Q: The target is a bacterial protein annotated as a transporter, possibly just one domain of it: MEQQSKDPLHGKRLDAILEELVEYYNGFEKLGEQINIKCFTDNPSISSSLKFLRKTPWARTKVESLYLFVLRQKKRDKGN

The starting design is an antibody Fv: VH: QITLKESGPTLVKPTQTLTLTCTFSGFSLSERGVGVSWIRQPPGKALEWLASIWSSDFISYNPSLKSRLTVTKDTSKNQVVLTMTNMDPVDTATYYCARMVHLYFNYWGQGTLVTVSS VL: DIQMTQSPSSLSTSVGDRVTITCRASQDISIYLAWYQQKPGKAPKLLIYDIDPLQSGVASRFSGSGSGTDFTFTISSLQPEDVATYFCQQYHSIPLTFGQGTKLEIK

A model of the two together, with the target as the first chain:
Amino acid sequence: MEQQSKDPLHGKRLDAILEELVEYYNGFEKLGEQINIKCFTDNPSISSSLKFLRKTPWARTKVESLYLFVLRQKKRDKGN
Amino acid sequence: QITLKESGPTLVKPTQTLTLTCTFSGFSLSERGVGVSWIRQPPGKALEWLASIWSSDFISYNPSLKSRLTVTKDTSKNQVVLTMTNMDPVDTATYYCARMVHLYFNYWGQGTLVTVSS
Amino acid sequence: DIQMTQSPSSLSTSVGDRVTITCRASQDISIYLAWYQQKPGKAPKLLIYDIDPLQSGVASRFSGSGSGTDFTFTISSLQPEDVATYFCQQYHSIPLTFGQGTKLEIK
């Protein structure tokens, strides 16, 4: 089995991650409960959130960590 | 292999300024999404986060200490420097630098004990 | 600031026993919790991040679970080399904060 890249999200676009998270949590309000940042709580949109996340490394890493958690939950729910 | 090492004085008098240098290898602050953080541990007490500096130049400080802390980096030398002013005996602790990813610390230096006494 | 409270503060048990340590956050920290091991005179070592994934090179007997405010760290079968102090750390909010630690000893 080949070792994966050190970037576990290699090839995954940030906009795709954000769209999937917004869908999983049924909106920015619930996503903002997980990650309490203004771009999710104050007039949120995909576009404005992407702009903020690209400039804010700590926020981006929290989004990426949450996405990986959601993927683990989805895998667990399918029963593997 | 990723390593970090703290260097600087081990004995400081009250009111003096502490300067510690973290020298690391096996990664660079030119890499995206990585940072170096300073954490201290007073003898027998919990770890306390002090400051972080990211490859992007973003810096964060523990709010309770930020007036006393300055962190800088020299990416070409693989070094991060912590300056802490007005040292007091309560600041006696082991000081660590650590590689930060995703706001947790996946590699730590061995630590350096700094004693503050007259 | 988010306070992290660990339980128990110390624990003495036998090789082969299941060990459970809990960490409670003073407010919801979602998934942003890590566990560290610190052996006497050594720096902390990251074991688990984001609740349950193991850091590379960490033995499979270590595991984590929980979410929100209540988190559990488990050693499925205690080994002699597991004598250490264990800490949780939250990274939901600045300042980053650590639990006070749980000292694990073997009878």

How does it sit?

A: Every structure and outcome here comes from prediction, not measurement. Numbering is sequential along each chain; HC and LC mark the binder's heavy and light chains, and unprefixed residues are the target's.

The site is mostly helical. HC W54, HC F58 and HC L103 gather around target W58, HC H102 hydrogen-bonds to S65 and the T61 backbone, and HC R32 lies near the similarly charged R60. LC S30 hydrogen-bonds to Q34, LC I31 rests on S65, L66 and F69, and LC Y32 lies against I35 and K62. LC D50 bonds to S65 and R72, while LC D52 forms salt bridges with R72 and R76.

Q: What happens to binding with LC S30R + LC I31V + LC D52L?

A: It is predicted to get far weaker, so the start remains the running best. No reliable pose emerges. Leucine cannot make the salt bridges to R72 and R76, valine offers L66 and F69 less surface, and arginine may crowd Q34, but the blame cannot be divided.

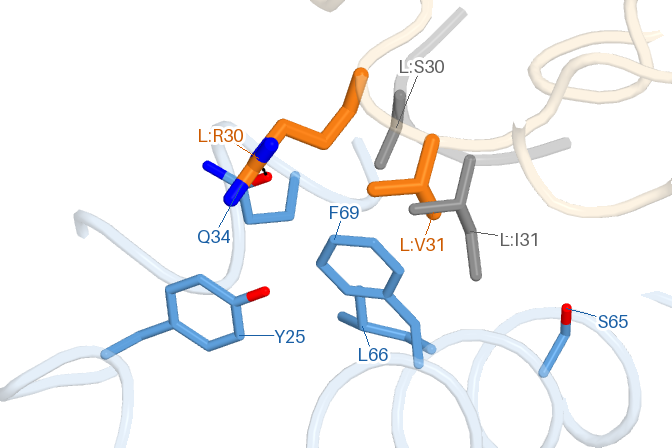
LC I31V and LC S30R near Q34, L66 and F69, with old side chains gray, new ones orange and target residues blue. The close-ups each come from a single predicted structure, whose polar contacts are dashed; the description keeps to bonds found in a majority of the models.

Q: What is the expected outcome of LC H92W + LC S93Q?

A: Probably unchanged binding, and neither swap is kept. LC W92 adds contact with N36 and retains the bond to K62, which comes from its backbone. LC Q93, like the serine, only grazes K62.

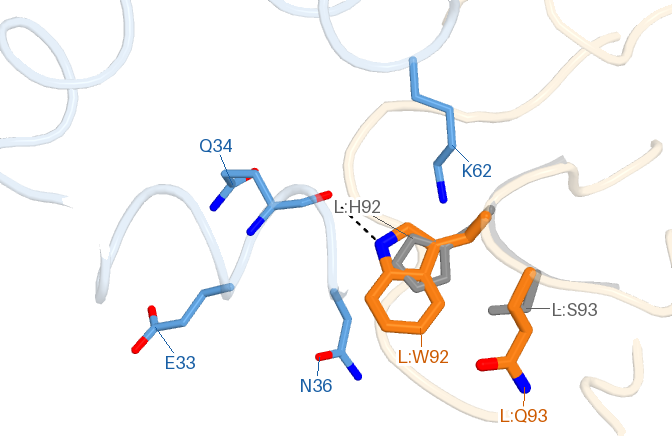
LC H92W and LC S93Q beside Q34, N36 and K62.

Q: Relative to the running best, is HC R32Y + HC S56E tighter or looser?

A: Tighter, as modelled, and it becomes the running best. HC Y32 replaces a like-charge encounter with packing and a hydrogen bond to R60. HC E56 settles against P57, which serine hardly reaches. Either swap could be responsible, or both.

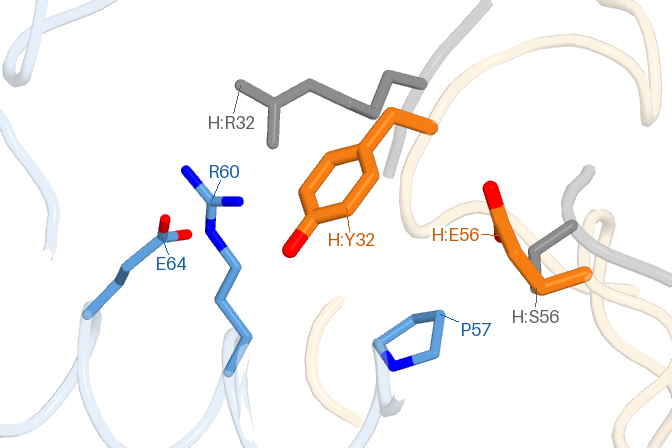
HC R32Y and HC S56E with P57, R60 and E64.

Q: If built, would HC Y32N + LC I31F + LC D50Q beat the running best?

A: Probably not; it is predicted to fall far short. HC N32 almost lets go of R60. LC F31 covers the same patch as isoleucine, and LC Q50 adds contacts with F69 and R72, but the pose shifts: LC S30 loses its bond to Q34 and LC Y32 leaves I35. The larger side chains may displace their neighbours.

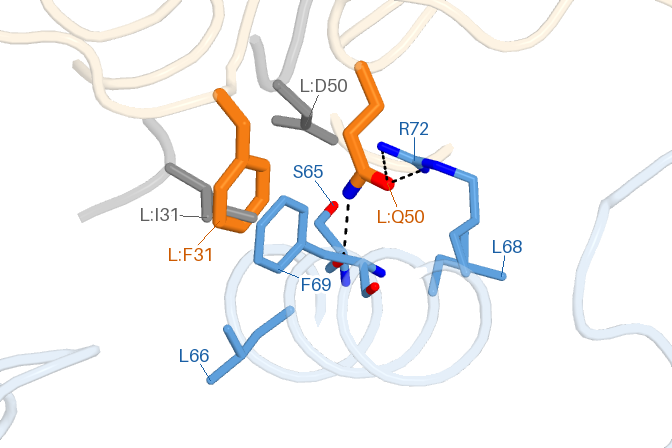
LC D50Q and LC I31F among S65, L66, F69 and R72.

Q: What happens if we go with LC Y32L?

A: Predicted binding gets much weaker, with no dependable pose. Tyrosine lies against I35 and K62 and hydrogen-bonds to the K62 backbone. Leucine has neither its flat ring nor its hydroxyl, so either loss might matter.

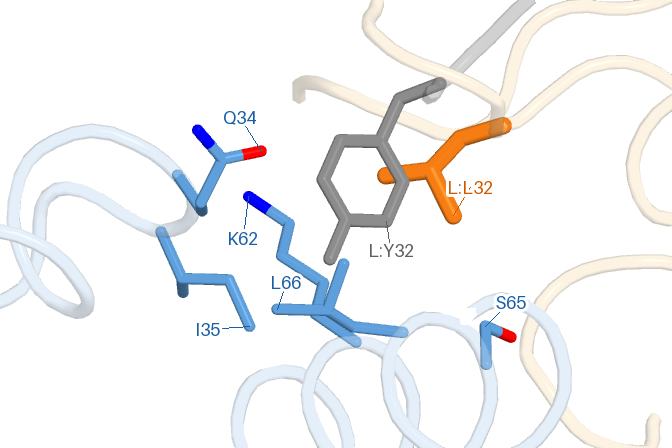
LC Y32L near I35 and K62.

Q: And the expected outcome of LC Y32F?

A: Probably unchanged binding, so the running best stands. Phenylalanine gives up the hydrogen bond but still fits against I35 and K62. Set beside the leucine result, this suggests that the ring matters and the hydroxyl is dispensable.

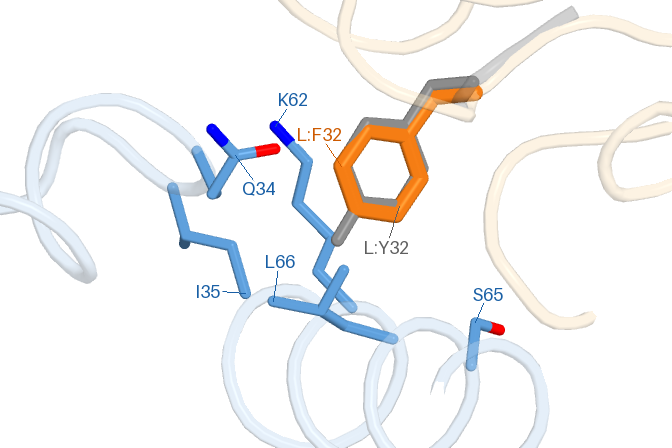
LC Y32F near I35 and K62.

Q: Is HC F58Y a tighter or a looser binder?

A: Neither; predicted affinity roughly matches the running best, which stays. There, HC F58 touches T56 and P57. Tyrosine touches K55 and P57 and bonds to the K55 backbone, apparently an even trade.

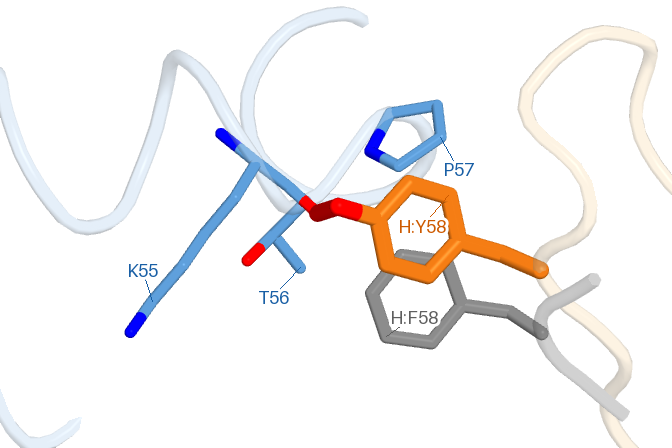
HC F58Y with K55, T56 and P57.

Q: Would HC H102V + LC S30N + LC P53S beat the running best?

A: Probably not; computed binding is far poorer. HC V102 touches W58 and K62 as well as histidine's partner T61. LC N30 keeps the Q34 bond without the packing, and LC S53 loses proline's contact with R72. Contacts with P57, K62 and L66 also lapse elsewhere, and no single swap can be blamed.

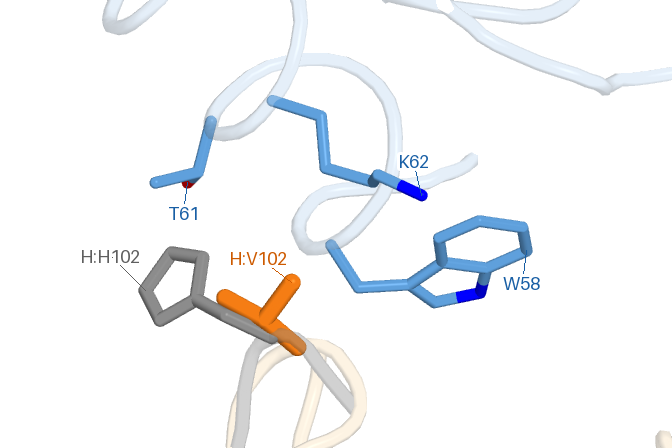
HC H102V near W58, T61 and K62, with the old binder laid onto the new pose.

Q: What happens with HC Y32R + HC F58Y + LC Y32F?

A: Predicted binding improves, and all three swaps carry forward. The restored HC R32 gives up tyrosine's hold on R60 and merely brushes R54. HC Y58 now lies against P57 and W58, hydrogen-bonding to the latter, while LC F32 keeps the ring contacts with I35 and K62. The W58 bond may help, but HC F58Y and LC Y32F are each neutral alone, so the gain may come from the arginine or from the combination.

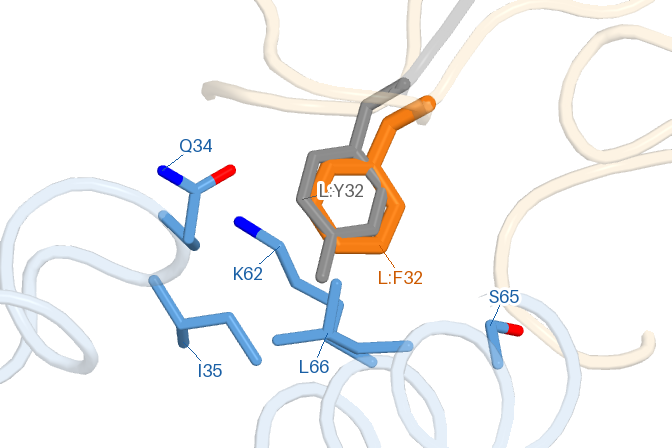
LC Y32F with Q34, I35 and K62.

Q: What is expected of HC Y58A + HC N106Q + HC Y107T?

A: Probably diminished binding. Alanine abandons P57 and W58, and HC H102 loses its bonds to T61 and S65. HC positions 106 and 107 have no firm target contact before or after. The missing ring is a plausible cause, though the other swaps could disturb the loop carrying HC H102.

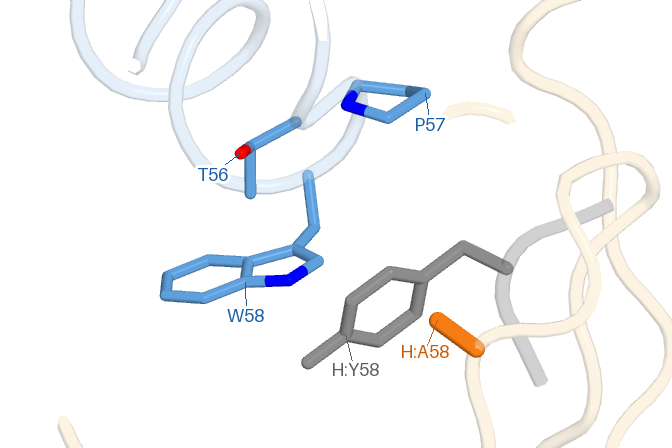
HC Y58A beside T56, P57 and W58.

Q: Is HC H102V alone tighter or looser?

A: Looser, by prediction. Valine touches T61 and K62, but its side chain cannot reproduce histidine's hydrogen bonds to S65 and the T61 backbone. HC Y58 also loses its P57 contact and W58 bond, and HC L103 leaves K62. New bonds from LC Y91 to K62 and LC H92 to Q34 apparently do not compensate.

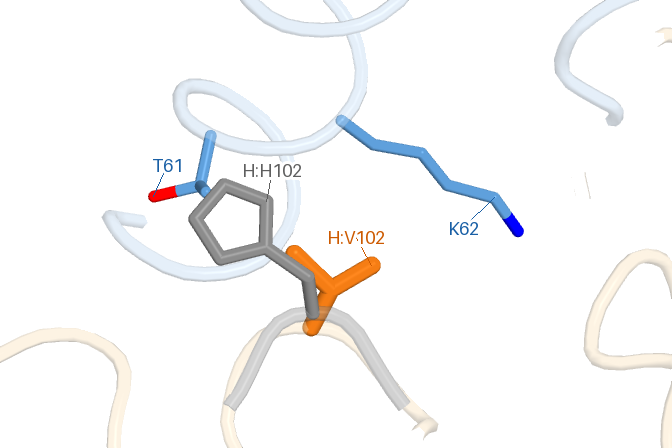
HC H102V near T61 and K62, with the old binder laid onto the new pose.

Q: Would LC S30E + LC F32D + LC H92E outdo the running best?

A: Probably not; it is expected to fall far behind, and no trustworthy pose forms. Acids replace residues that engage Q34, I35 and K62. Although K62 is positive, the ring it shares with I35 may be worth more than an opposite charge; this step does not isolate that.

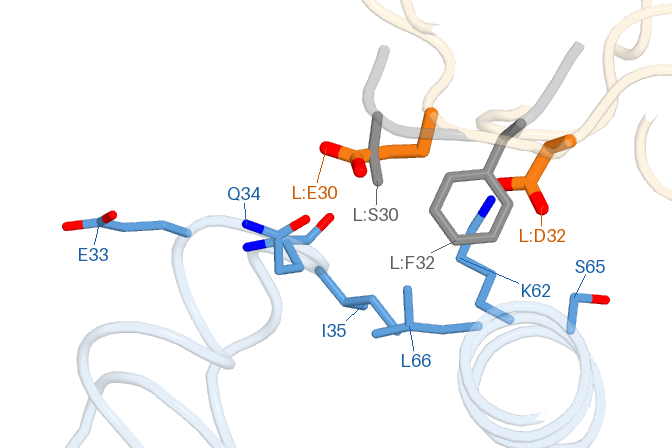
LC F32D and LC S30E near E33, Q34, I35 and K62.

Q: What does HC H102K + LC I31L do to binding?

A: It gets far weaker in the prediction. Lysine still touches T61 but loses histidine's bonds to T61 and S65. LC L31 keeps L66 and F69 and also reaches S65. The lost bonds and a positive charge near K62 are plausible costs, though leucine's shape may contribute.

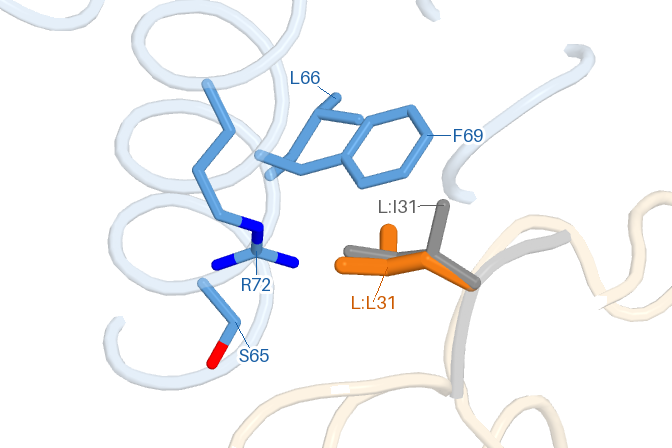
LC I31L with S65, L66 and F69.

Q: What is the expected outcome of LC H92N?

A: Probably improved binding, making this the running best. Asparagine keeps the backbone bond to K62 and adds one from its side chain. Its small amide seems well placed to accept a hydrogen bond from lysine, which neither histidine nor tryptophan does here.

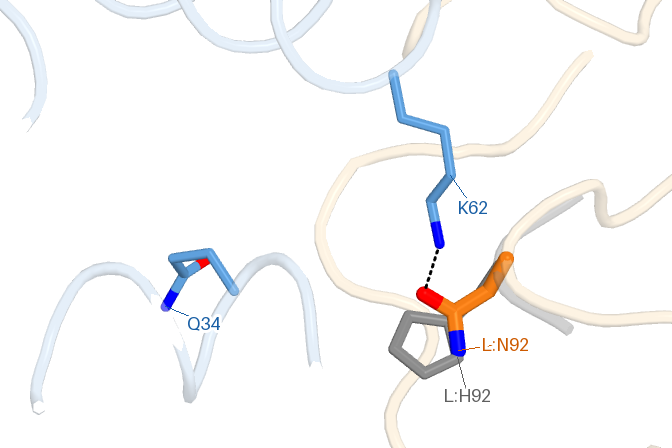
LC H92N beside Q34 and K62.

Q: Is LC S30N tighter or looser?

A: Neither; modelled affinity is about level, and serine stays. Asparagine loses the packing against Q34 but preserves the hydrogen bond, suggesting that the bond is the more useful contact.

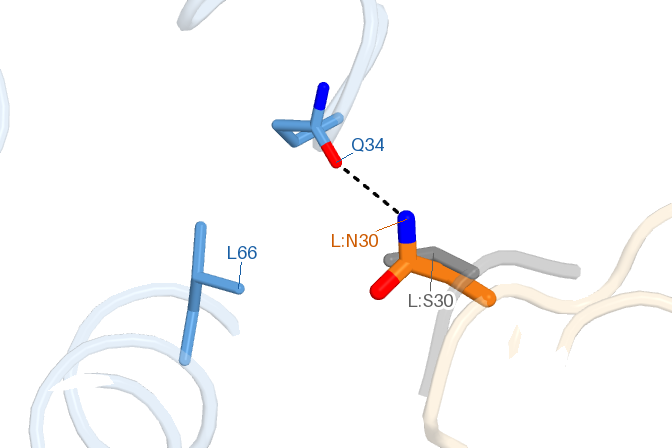
LC S30N with Q34 and L66.

Q: If built, would HC E31D + LC S30E beat the running best?

A: Probably not; predicted binding drops sharply. HC position 31 makes no lasting target contact with either acid. LC E30 still touches Q34 but loses the hydrogen bond, and brings negative charge near target E33. That makes it the likelier cause, though it is not tested alone.

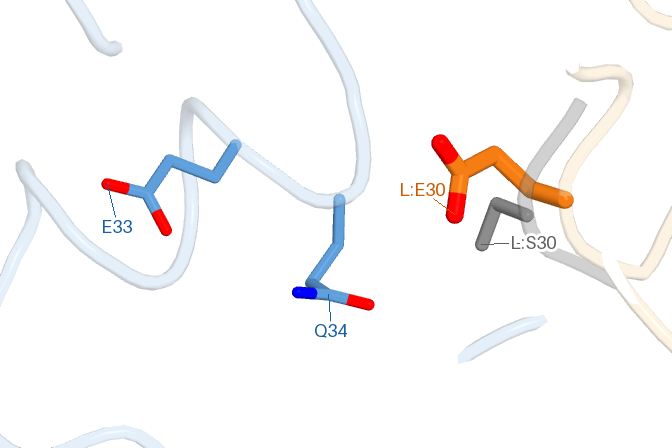
LC S30E beside E33 and Q34.

Q: What happens with HC R32Y + LC S30Q + LC D52Q?

A: Computed binding gets much weaker. HC Y32 trades arginine's bond to the R54 backbone for bonding and packing with R60. LC Q30 touches Q34 without a hydrogen bond. Neutral LC Q52 loses the salt bridges to R72 and R76, and LC D50 loses its backbone bond to R72. The light-chain losses plausibly dominate.

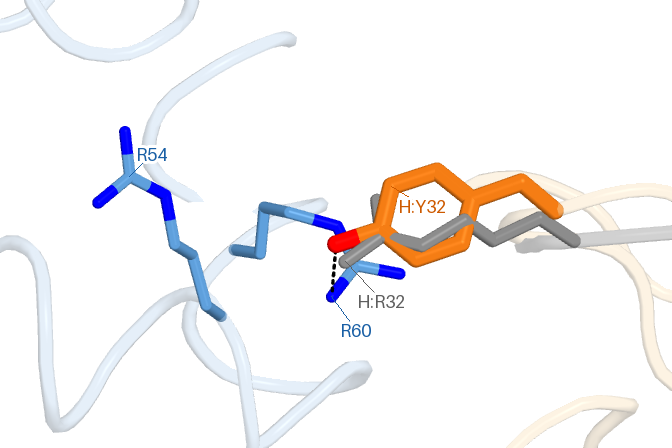
HC R32Y with R54 and R60.

Q: What is expected of HC Y107L + LC I31P?

A: Probably greatly diminished binding. Neither residue at HC position 107 holds the target. LC P31 keeps L66 and F69 but leaves S65, while HC W54 loses T61 and HC H102 loses its bonds to T61 and S65. Proline's constrained backbone may alter how the Fv sits, though an indirect effect of HC Y107L is also possible.

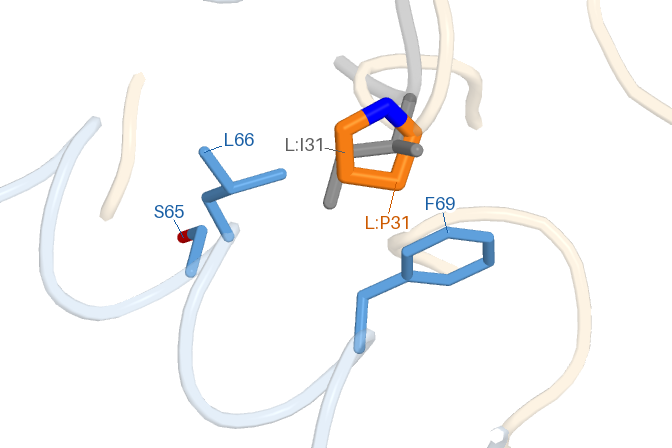
LC I31P near S65, L66 and F69.

Q: Which design comes out best overall?

A: The one carrying HC S56E + HC F58Y + LC Y32F + LC H92N, predicted to bind far better than the start, with a confidently modelled interface: VH: QITLKESGPTLVKPTQTLTLTCTFSGFSLSERGVGVSWIRQPPGKALEWLASIWSEDYISYNPSLKSRLTVTKDTSKNQVVLTMTNMDPVDTATYYCARMVHLYFNYWGQGTLVTVSS VL: DIQMTQSPSSLSTSVGDRVTITCRASQDISIFLAWYQQKPGKAPKLLIYDIDPLQSGVASRFSGSGSGTDFTFTISSLQPEDVATYFCQQYNSIPLTFGQGTKLEIK

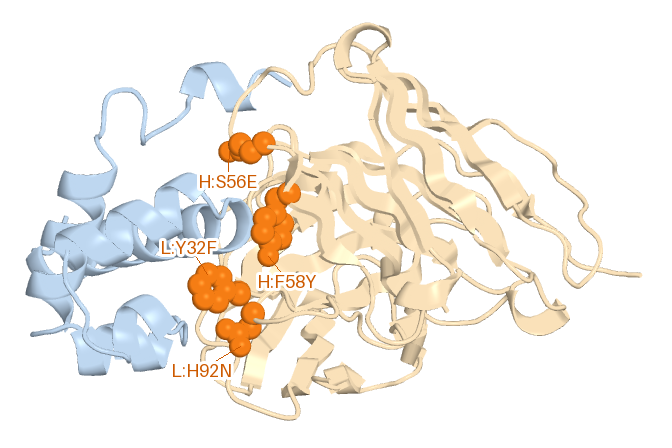
The whole final complex, with the target pale blue, the binder pale orange and side chains that differ from the start as orange spheres.

Q: What does this target want from a binder?

A: On the light chain, the predictions favor an aromatic ring at LC position 32 against I35 and K62, and asparagine at LC position 92 to bond with K62. Serine or asparagine at LC position 30 supplies the bond to Q34. Combined swaps suggest, less directly, keeping hydrophobic LC I31 on L66 and F69, LC D50 on S65, LC P53 on R72, and the negative charge of LC D52 for R72 and R76.

On the heavy chain, they favor HC H102 bonding to T61 and S65. The best model also surrounds P57 and W58 with aromatic HC W54 and HC Y58, sets HC L103 against W58 and K62, and gives HC E56 a salt bridge to R60. HC R32 bonds to the R54 backbone despite lying near R60.

The predictions argue against removing the ring at LC position 32 or putting valine at HC position 102. With less certainty, they disfavor long side chains at LC position 30, proline at LC position 31, neutral residues at LC position 52 and alanine at HC position 58. They also caution against adding contacts at the cost of those already in place.